The surface that the nanobody covers is mostly helical, with one residue contributed by a loop. It belongs to a helix-turn-helix transcriptional regulator from Arthrobacter, and the target sequence may represent a single domain of that protein.

Target: MNENETPQKPAAVKVLTRSEVASILGIAPKTLANWHSTGIGPPAMRLHGLVRYDEADFIAWYKACKAAS

Starting nanobody (VHH): DVQLVESGGGLVQAGGSLRVSCAASGRTSSTKYMGWFRQAPGKEREFVAAINWSGGSTYYADSVKGRFTISRDSAKNTVYLQMNSLKPEDTAVYYCAANGLGGPLVFGYYELFDYWGQGTQVTVSS

A model of the two together, with the target as the first chain:
């Protein structure tokens, strides 16, 4: 059975999957996973055992990366 | 570096048409997407349309589908946005933008785009 998990629908918090973040950045999902496992890259959280990214934190991370460069 | 220069903005009556152009120069081989964002006063910059430079795939915001057409001239390194059936809510500064990275979801995040033109004003009177 292909039951949908608990996708985040409320407007207050928007979370992104690893695949979505990778697609936004134009990198392979494996690259993003390697960043996560080595403690670098966008801040991540675990939701029901799955890695997820808060949209606002992701954008803030990207802006911080650009400012330091 | 890539330099982007917009042209073709102006004042037009509702229901009318306008074409804006964006000429790219410099290291244009490093761009993957070229396209348009727009910003109305007091609002956040929003995606309008984009084209994948190599494959010619086009992408549109829902608010402009069926009315706007993006196209390119590879020989001139130029993209065009043909805007038909214009409405007062289309009034904005239209910015040309280019990005060398990203997948299709990047269009939702103007903060991630690397190259921007200075913008051209489009005003649609009722």
């Amino acid at each position: 059975m292909n039951e949908n998990e608990t996708p985040q629908k409320p407007a207050a918090v928007k979370v992104l999957t690893r695949s979505e973040v990778a697609s936004i950045l134009g990198i392979a999902p494996k690259t993003l996973a390697n960043w996560h496992s080595t403690g670098i890259g966008p801040p991540a959280m675990r939701l029901h055992g799955l890695v997820r990214y808060d949209e606002a934190d992701f954008i803030a991370w990207y802006k911080a990366c650009k400012a330091a460069s | 570096d890539v330099q982007l220069v917009e042209s073709g903005g102006g004042l037009v009556q509702a229901g009318g048409s306008l074409r804006v152009s964006c000429a790219a120069s410099g290291r244009t081989s490093s761009t993957k997407y070229m396209g348009w964002f727009r910003q109305a006063p007091g609002k956040e910059r929003e995606f309008v349309a984009a084209i994948n430079w190599s494959g010619g795939s086009t992408y549109y915001a829902d608010s402009v589908k069926g009315r706007f057409t993006i196209s390119r001239d590879s020989a001139k390194n130029t993209v065009y946005l043909q805007m038909n059936s214009l409405k007062p809510e289309d009034t904005a500064v239209y910015y040309c933008a280019a990005n060398g990275l990203g997948g299709p979801l990047v269009f939702g995040y103007y903060e991630l785009f690397d190259y921007w033109g200075q913008g051209t004003q489009v005003t649609v009177s009722s």

The site comprises the target's helical residues E20, S23, I24, E55, F58, I59, Y62, K63 and K66, together with L16 in the loop. Numbering runs sequentially along each chain and follows no antibody scheme. All structures and binding effects described here are computed, not measured.

Every substitution is made in the nanobody, on the running best. Initially this is the starting sequence, which the model cannot place on the target with confidence.

## Design 1

P104->G, L105->R, F113->L and D114->G, all in CDR3, together give weaker predicted binding. Two new glycines replace a rigid proline and an acid, which may loosen the loop, but neither sequence has a reliable pose in which to check this.

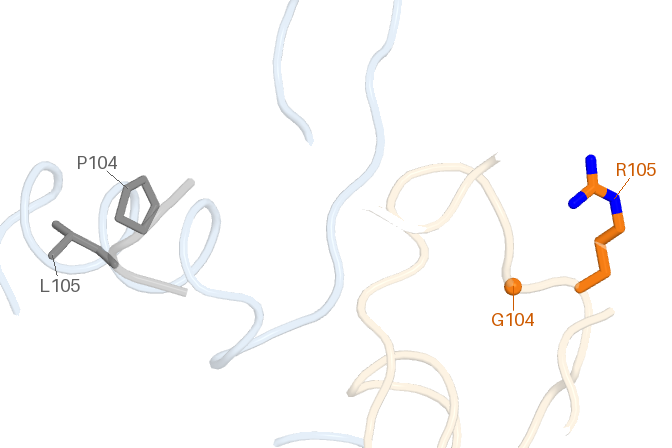
L105->R and P104->G are shown with no target residue in range, in close-up colours of gray for old side chains, orange for new ones and blue for the target. Each close-up shows one of several predicted models, with close polar atoms joined by dashes; the text counts only contacts that most of the models share.

## Design 2

G56->Q in CDR2 is predicted to be neutral. A polar side chain appears where there was none, and the nanobody's position remains uncertain. The starting sequence is retained.

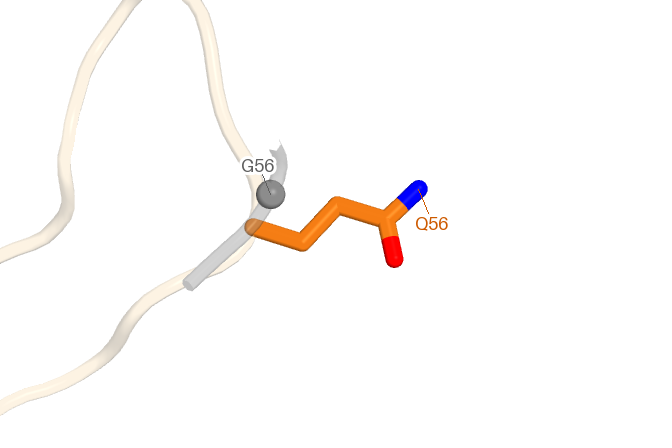
G56->Q is shown with no target residue near enough to draw.

## Design 3

With G108->L in CDR3, the design scores about level with the running best. Leucine adds nonpolar surface and restricts the backbone, yet on its own it does not settle the binding mode, and it is not kept.

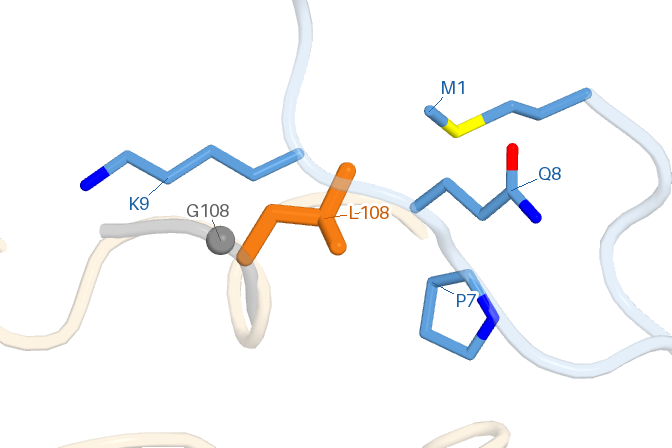
G108->L is shown with target residues M1, P7, Q8 and K9.

## Design 4

The CDR3 substitutions Y109->N, E111->V and L112->Y are jointly predicted to be deleterious. They remove one aromatic ring, add another and delete a negative charge. Without a dependable complex, the loss cannot be traced to any one of them.

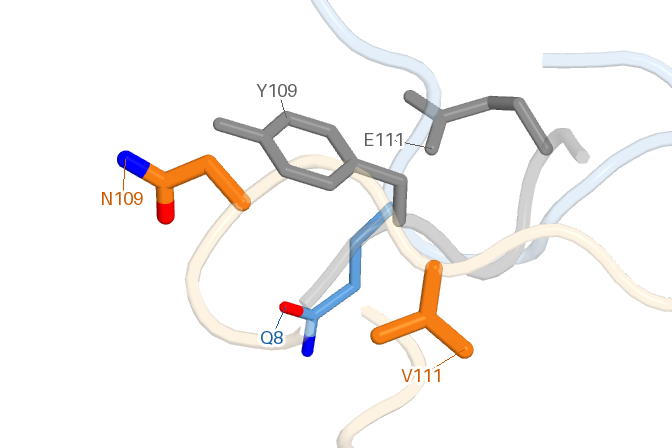
Y109->N and E111->V appear with target Q8.

## Design 5

Combining T31->I in CDR1 with G103->S, V106->A and F107->L in CDR3 leaves predicted binding essentially unchanged. Two hydrophobic side chains shrink with no net penalty, although opposing effects could cancel. The pose stays unresolved and the set is dropped.

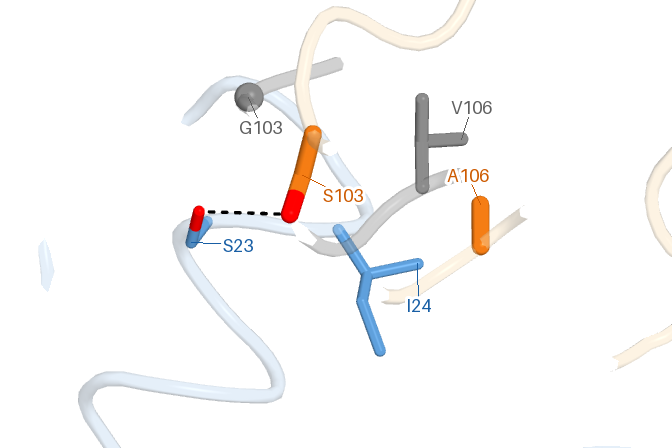
G103->S and V106->A appear with target S23 and I24.

## Design 6

L112->S in CDR3 scores below the running best. No contacts can be assigned before or after, but this single change isolates the position. Exchanging leucine for a small polar residue is costly, which suggests that nonpolar bulk is useful here.

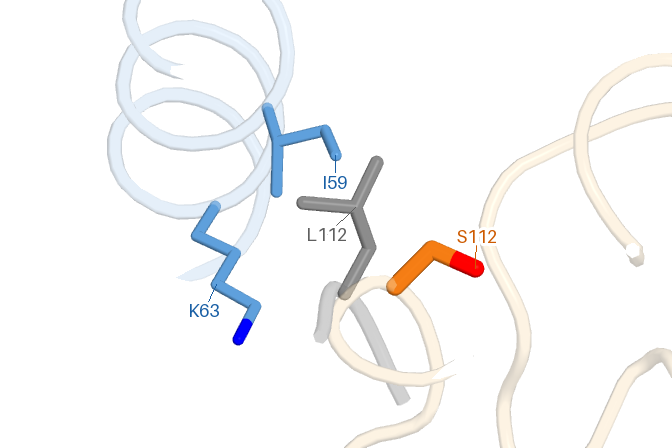
L112->S is drawn with target I59 and K63.

## Design 7

The design carrying S29->G and T31->I in CDR1, with G103->N and E111->L in CDR3, is inferior by the score. As in design 4, a hydrophobic residue replaces the acid at 111. That is only a weak clue, since other positions change too and the docking remains uncertain.

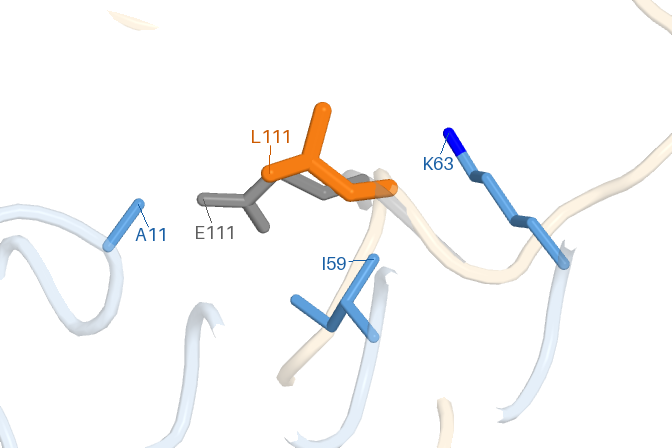
E111->L is drawn with target A11, I59 and K63.

## Design 8

Predicted binding is weaker after G102->S, V106->K and Y109->E in CDR3. Two hydrophobic residues become charged, and charges are expensive to bury without a partner. This is a plausible cause, though no trustworthy pose supports it.

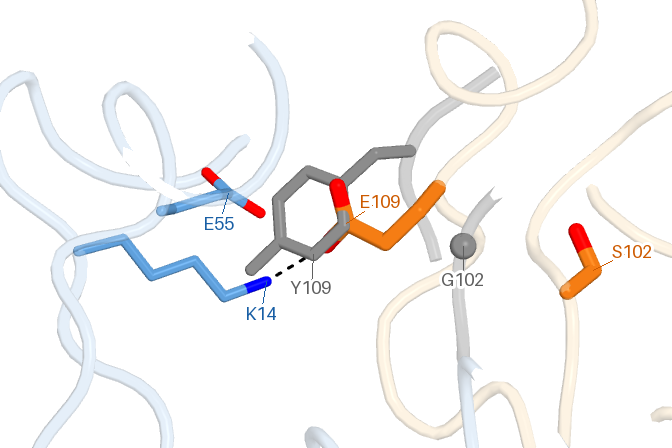
Y109->E and G102->S are shown with target K14 and E55.

## Design 9

G103->S, now alone, scores much the same as the running best and is not adopted. The complex is still ill-defined, but this CDR3 position evidently tolerates a small polar side chain in place of glycine.

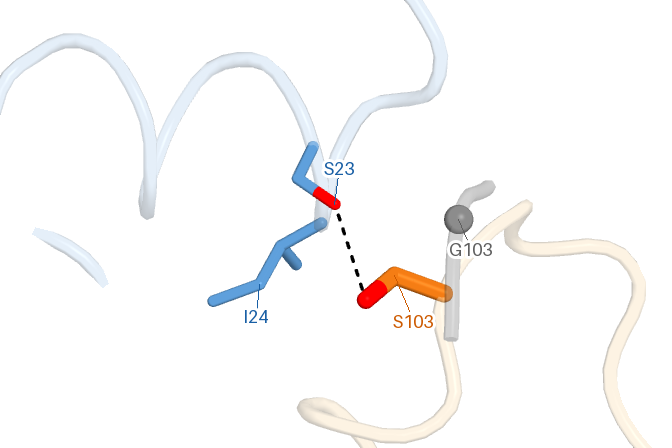
G103->S is shown with target S23 and I24.

## Design 10

T28->I and K32->H in CDR1, together with G100->E and G103->S in CDR3, are predicted to be neutral. Losing a lysine and gaining a glutamate makes the loops more negative without yielding a clear binding mode. The starting sequence remains the running best.

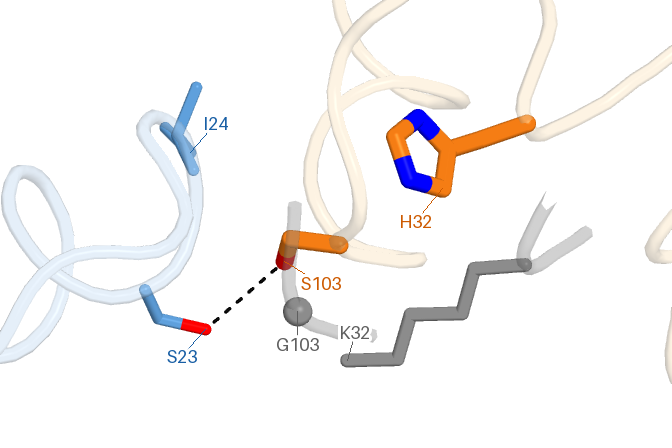
G103->S and K32->H appear with target S23 and I24.

## Design 11

With G102->Q, G103->Q and Y109->S in CDR3, the design scores below the running best. Long side chains replace two adjacent glycines, and the ring at 109 is lost again. Either change might matter, and there are no reliable contacts to distinguish them.

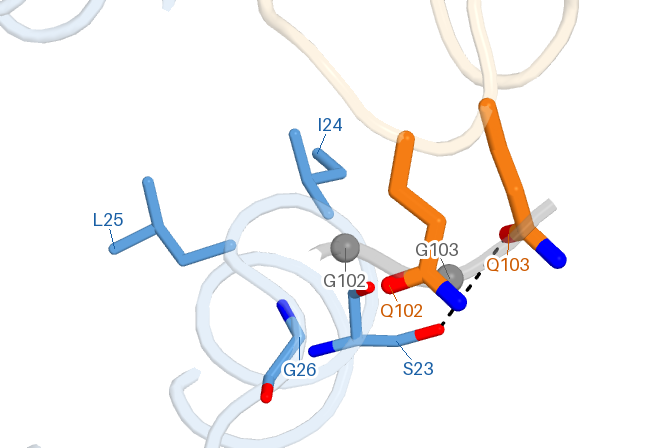
G102->Q and G103->Q appear with target S23, I24, L25 and G26.

## Design 12

P104->W, E111->Q and F113->L in CDR3 lead to weaker predicted binding. Glutamine keeps roughly the shape of glutamate without its charge, while tryptophan is much larger and less constraining than proline. The placement is again uncertain, so their effects cannot be separated.

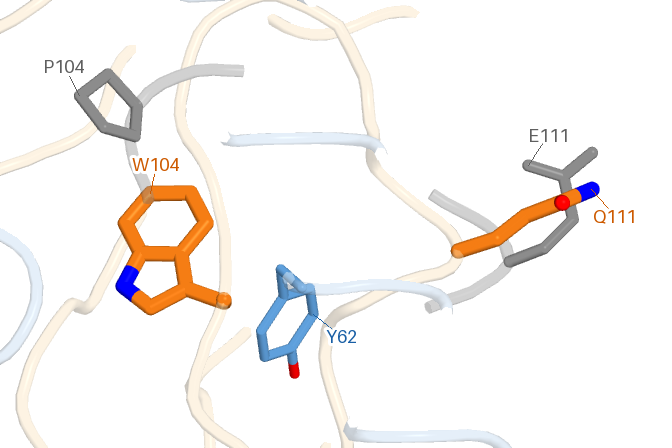
E111->Q and P104->W are drawn with target Y62.

## Design 13

G103->M in CDR3 is predicted to be deleterious. Since serine is tolerated here, the difficulty probably lies in methionine's length or nonpolar character and not simply in the loss of glycine. No defined pose is available to confirm this.

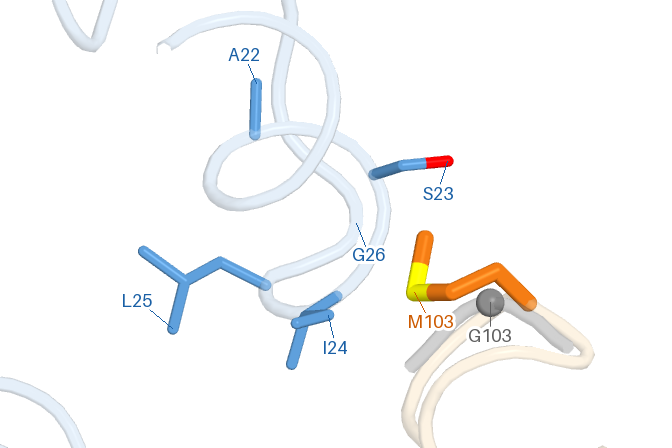
G103->M is drawn with target residues A22 to G26.

## Design 14

L105->T in CDR3 makes no appreciable difference to predicted binding and is set aside. A smaller, more polar residue is accepted, though with the nanobody still unplaced this says little about what a formed interface would need.

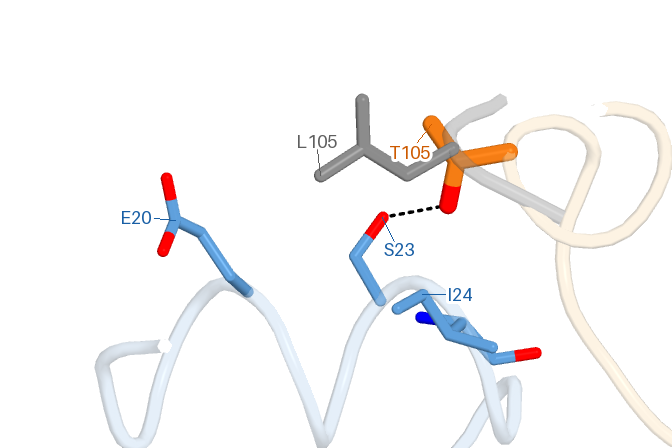
L105->T is shown with target E20, S23 and I24.

## Design 15

G56->Q and S57->D in CDR2, with G100->E and Y110->W in CDR3, give far stronger predicted binding, and this design becomes the running best. For the first time the nanobody has a credible pose, with CDR3 lying against target S23, I24, E55 and I59.

None of the four new residues touches the target consistently, so their contacts do not explain the gain. Replacing two glycines and enlarging an aromatic ring may help to organise the loops. G56->Q alone is neutral, as is the set containing G100->E in design 10, and no single substitution can be credited.

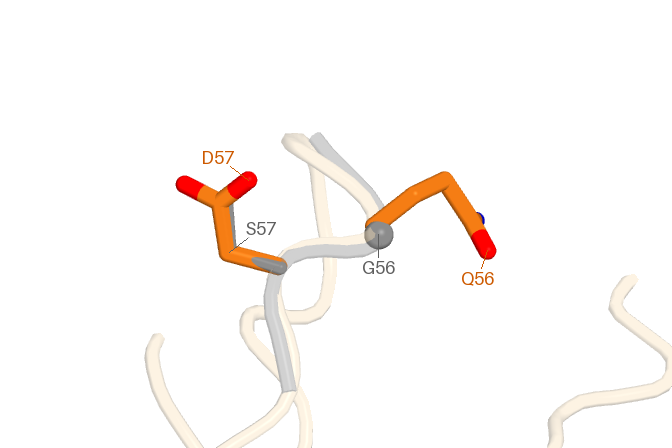
G56->Q and S57->D are shown with no target residue in drawing range.

## Design 16

The CDR3 combination G103->D, G108->L and Y109->I is superior by the score and is carried forward. G103 forms backbone hydrogen bonds with target S23 and I24, whereas D103 hydrogen-bonds to S23 and packs against both. A short polar side chain may suit the serine hydroxyl, consistent with the earlier tolerance of serine and the penalty for methionine.

Y109 lies against target I24, E55 and I59 and hydrogen-bonds to E55. I109 gives up that bond and the contact with I24, but retains E55 and I59 and reaches L16, a reasonable setting for a branched hydrocarbon. L108 rests against target P7, Q8 and K9, where glycine has no lasting contact.

The pose also shifts. Nanobody F47 meets target T6, and nanobody Q56 and D57 hydrogen-bond to target N2, the former backbone to backbone. Nanobody G102 loses its backbone bond to target L25, while L105 loses both its backbone bond and its packing with S23. The gain belongs to the whole set, as G108->L alone is neutral in the starting sequence.

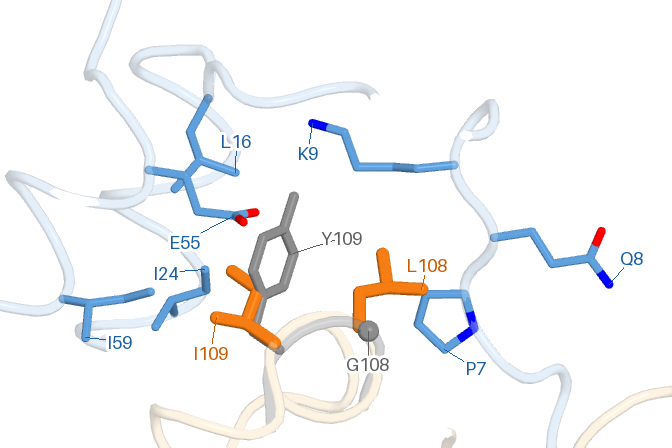
Y109->I and G108->L appear with target P7, Q8, K9, L16, I24, E55 and I59.

## Design 17

E111->D in CDR3 scores below the running best and is discarded. Both acids lie against target I59, so the contacts do not reveal the cause. Aspartate keeps the charge but is one methylene shorter, and may offer less surface to the isoleucine. The earlier valine, leucine and glutamine variants also belong to lower-scoring designs, though always alongside other changes.

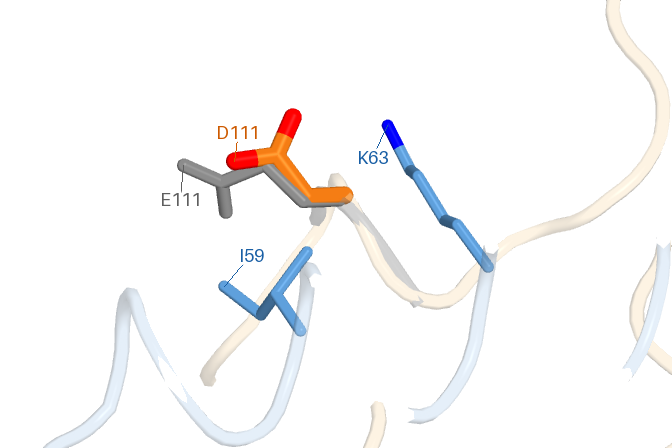
E111->D is drawn with target I59 and K63.

## Design 18

Predicted binding is far weaker with Y59->T in CDR2 and L101->F and L105->I in CDR3, so the running best stands. Beforehand, nanobody Y59 contacts target N4, L101 sits against I24 and Y62, and L105 touches P7, E20 and I24. Afterwards the nanobody can no longer be placed reliably.

Both leucines meet target I24, and a larger ring or a branch nearer the backbone could disturb that fit despite preserving hydrophobicity. The loss of the tyrosine ring may also contribute, and the three effects are not separable.

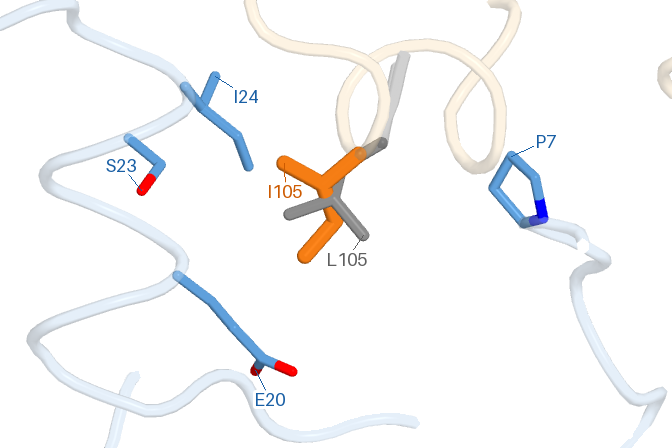
L105->I is drawn with target P7, E20, S23 and I24.

## Design 19

N99->A at the start of CDR3 is predicted to be beneficial and is kept. Neither residue has a persistent contact with the target, so the effect is presumably indirect. Removing a polar amide may let the base of the loop settle more favorably.

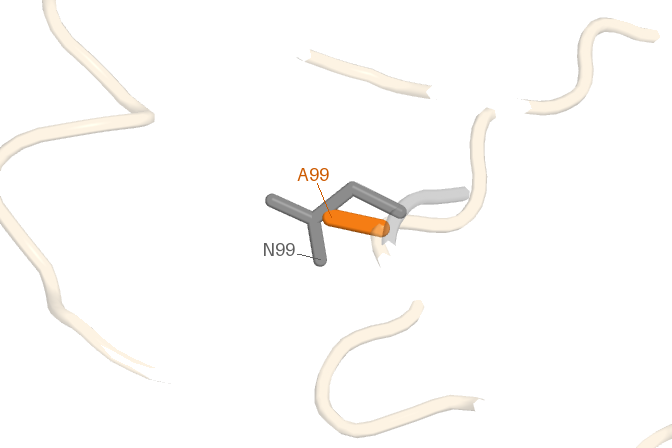
N99->A is shown with no target residue close enough to draw.

## The final complex and what the target favors

Design 19 is the best overall and scores far above the starting nanobody. It carries G56->Q, S57->D, N99->A, G100->E, G103->D, G108->L, Y109->I and Y110->W.

Final nanobody: DVQLVESGGGLVQAGGSLRVSCAASGRTSSTKYMGWFRQAPGKEREFVAAINWSGQDTYYADSVKGRFTISRDSAKNTVYLQMNSLKPEDTAVYYCAAAELGDPLVFLIWELFDYWGQGTQVTVSS

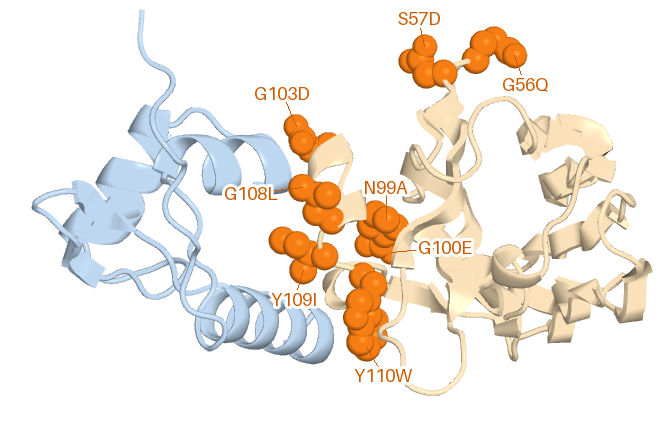
The whole final complex is shown with the target in pale blue, the nanobody in pale orange and side chains that differ from the start as orange spheres.

The final interface is modelled with confidence and is carried by CDR3. At its centre, the predictions favor aliphatic side chains. Nanobody L101 meets target I24 and Y62, L105 meets E20 and I24, I109 meets L16, E55 and I59, and L112 meets F58, I59 and Y62.

Acidic residues complete the interface. Nanobody E100 and D114 form salt bridges with target K66, and D114 also packs against and hydrogen-bonds to Y62. D103 provides a short polar partner for target S23, while at 111, beside target I59, glutamate is preferred to aspartate. Alanine is favored over asparagine at 99, even without direct contact.

The single substitutions argue against methionine at 103, serine at 112 and a shortened acid at 111. Less certainly, because the evidence comes from combinations, the predictions discourage asparagine, glutamate or serine at 109 and the reshaping of the leucines at 101 and 105. They favor a binder that covers the target's I24, I59 and Y62 with well-fitted nonpolar side chains and offers acids to K66.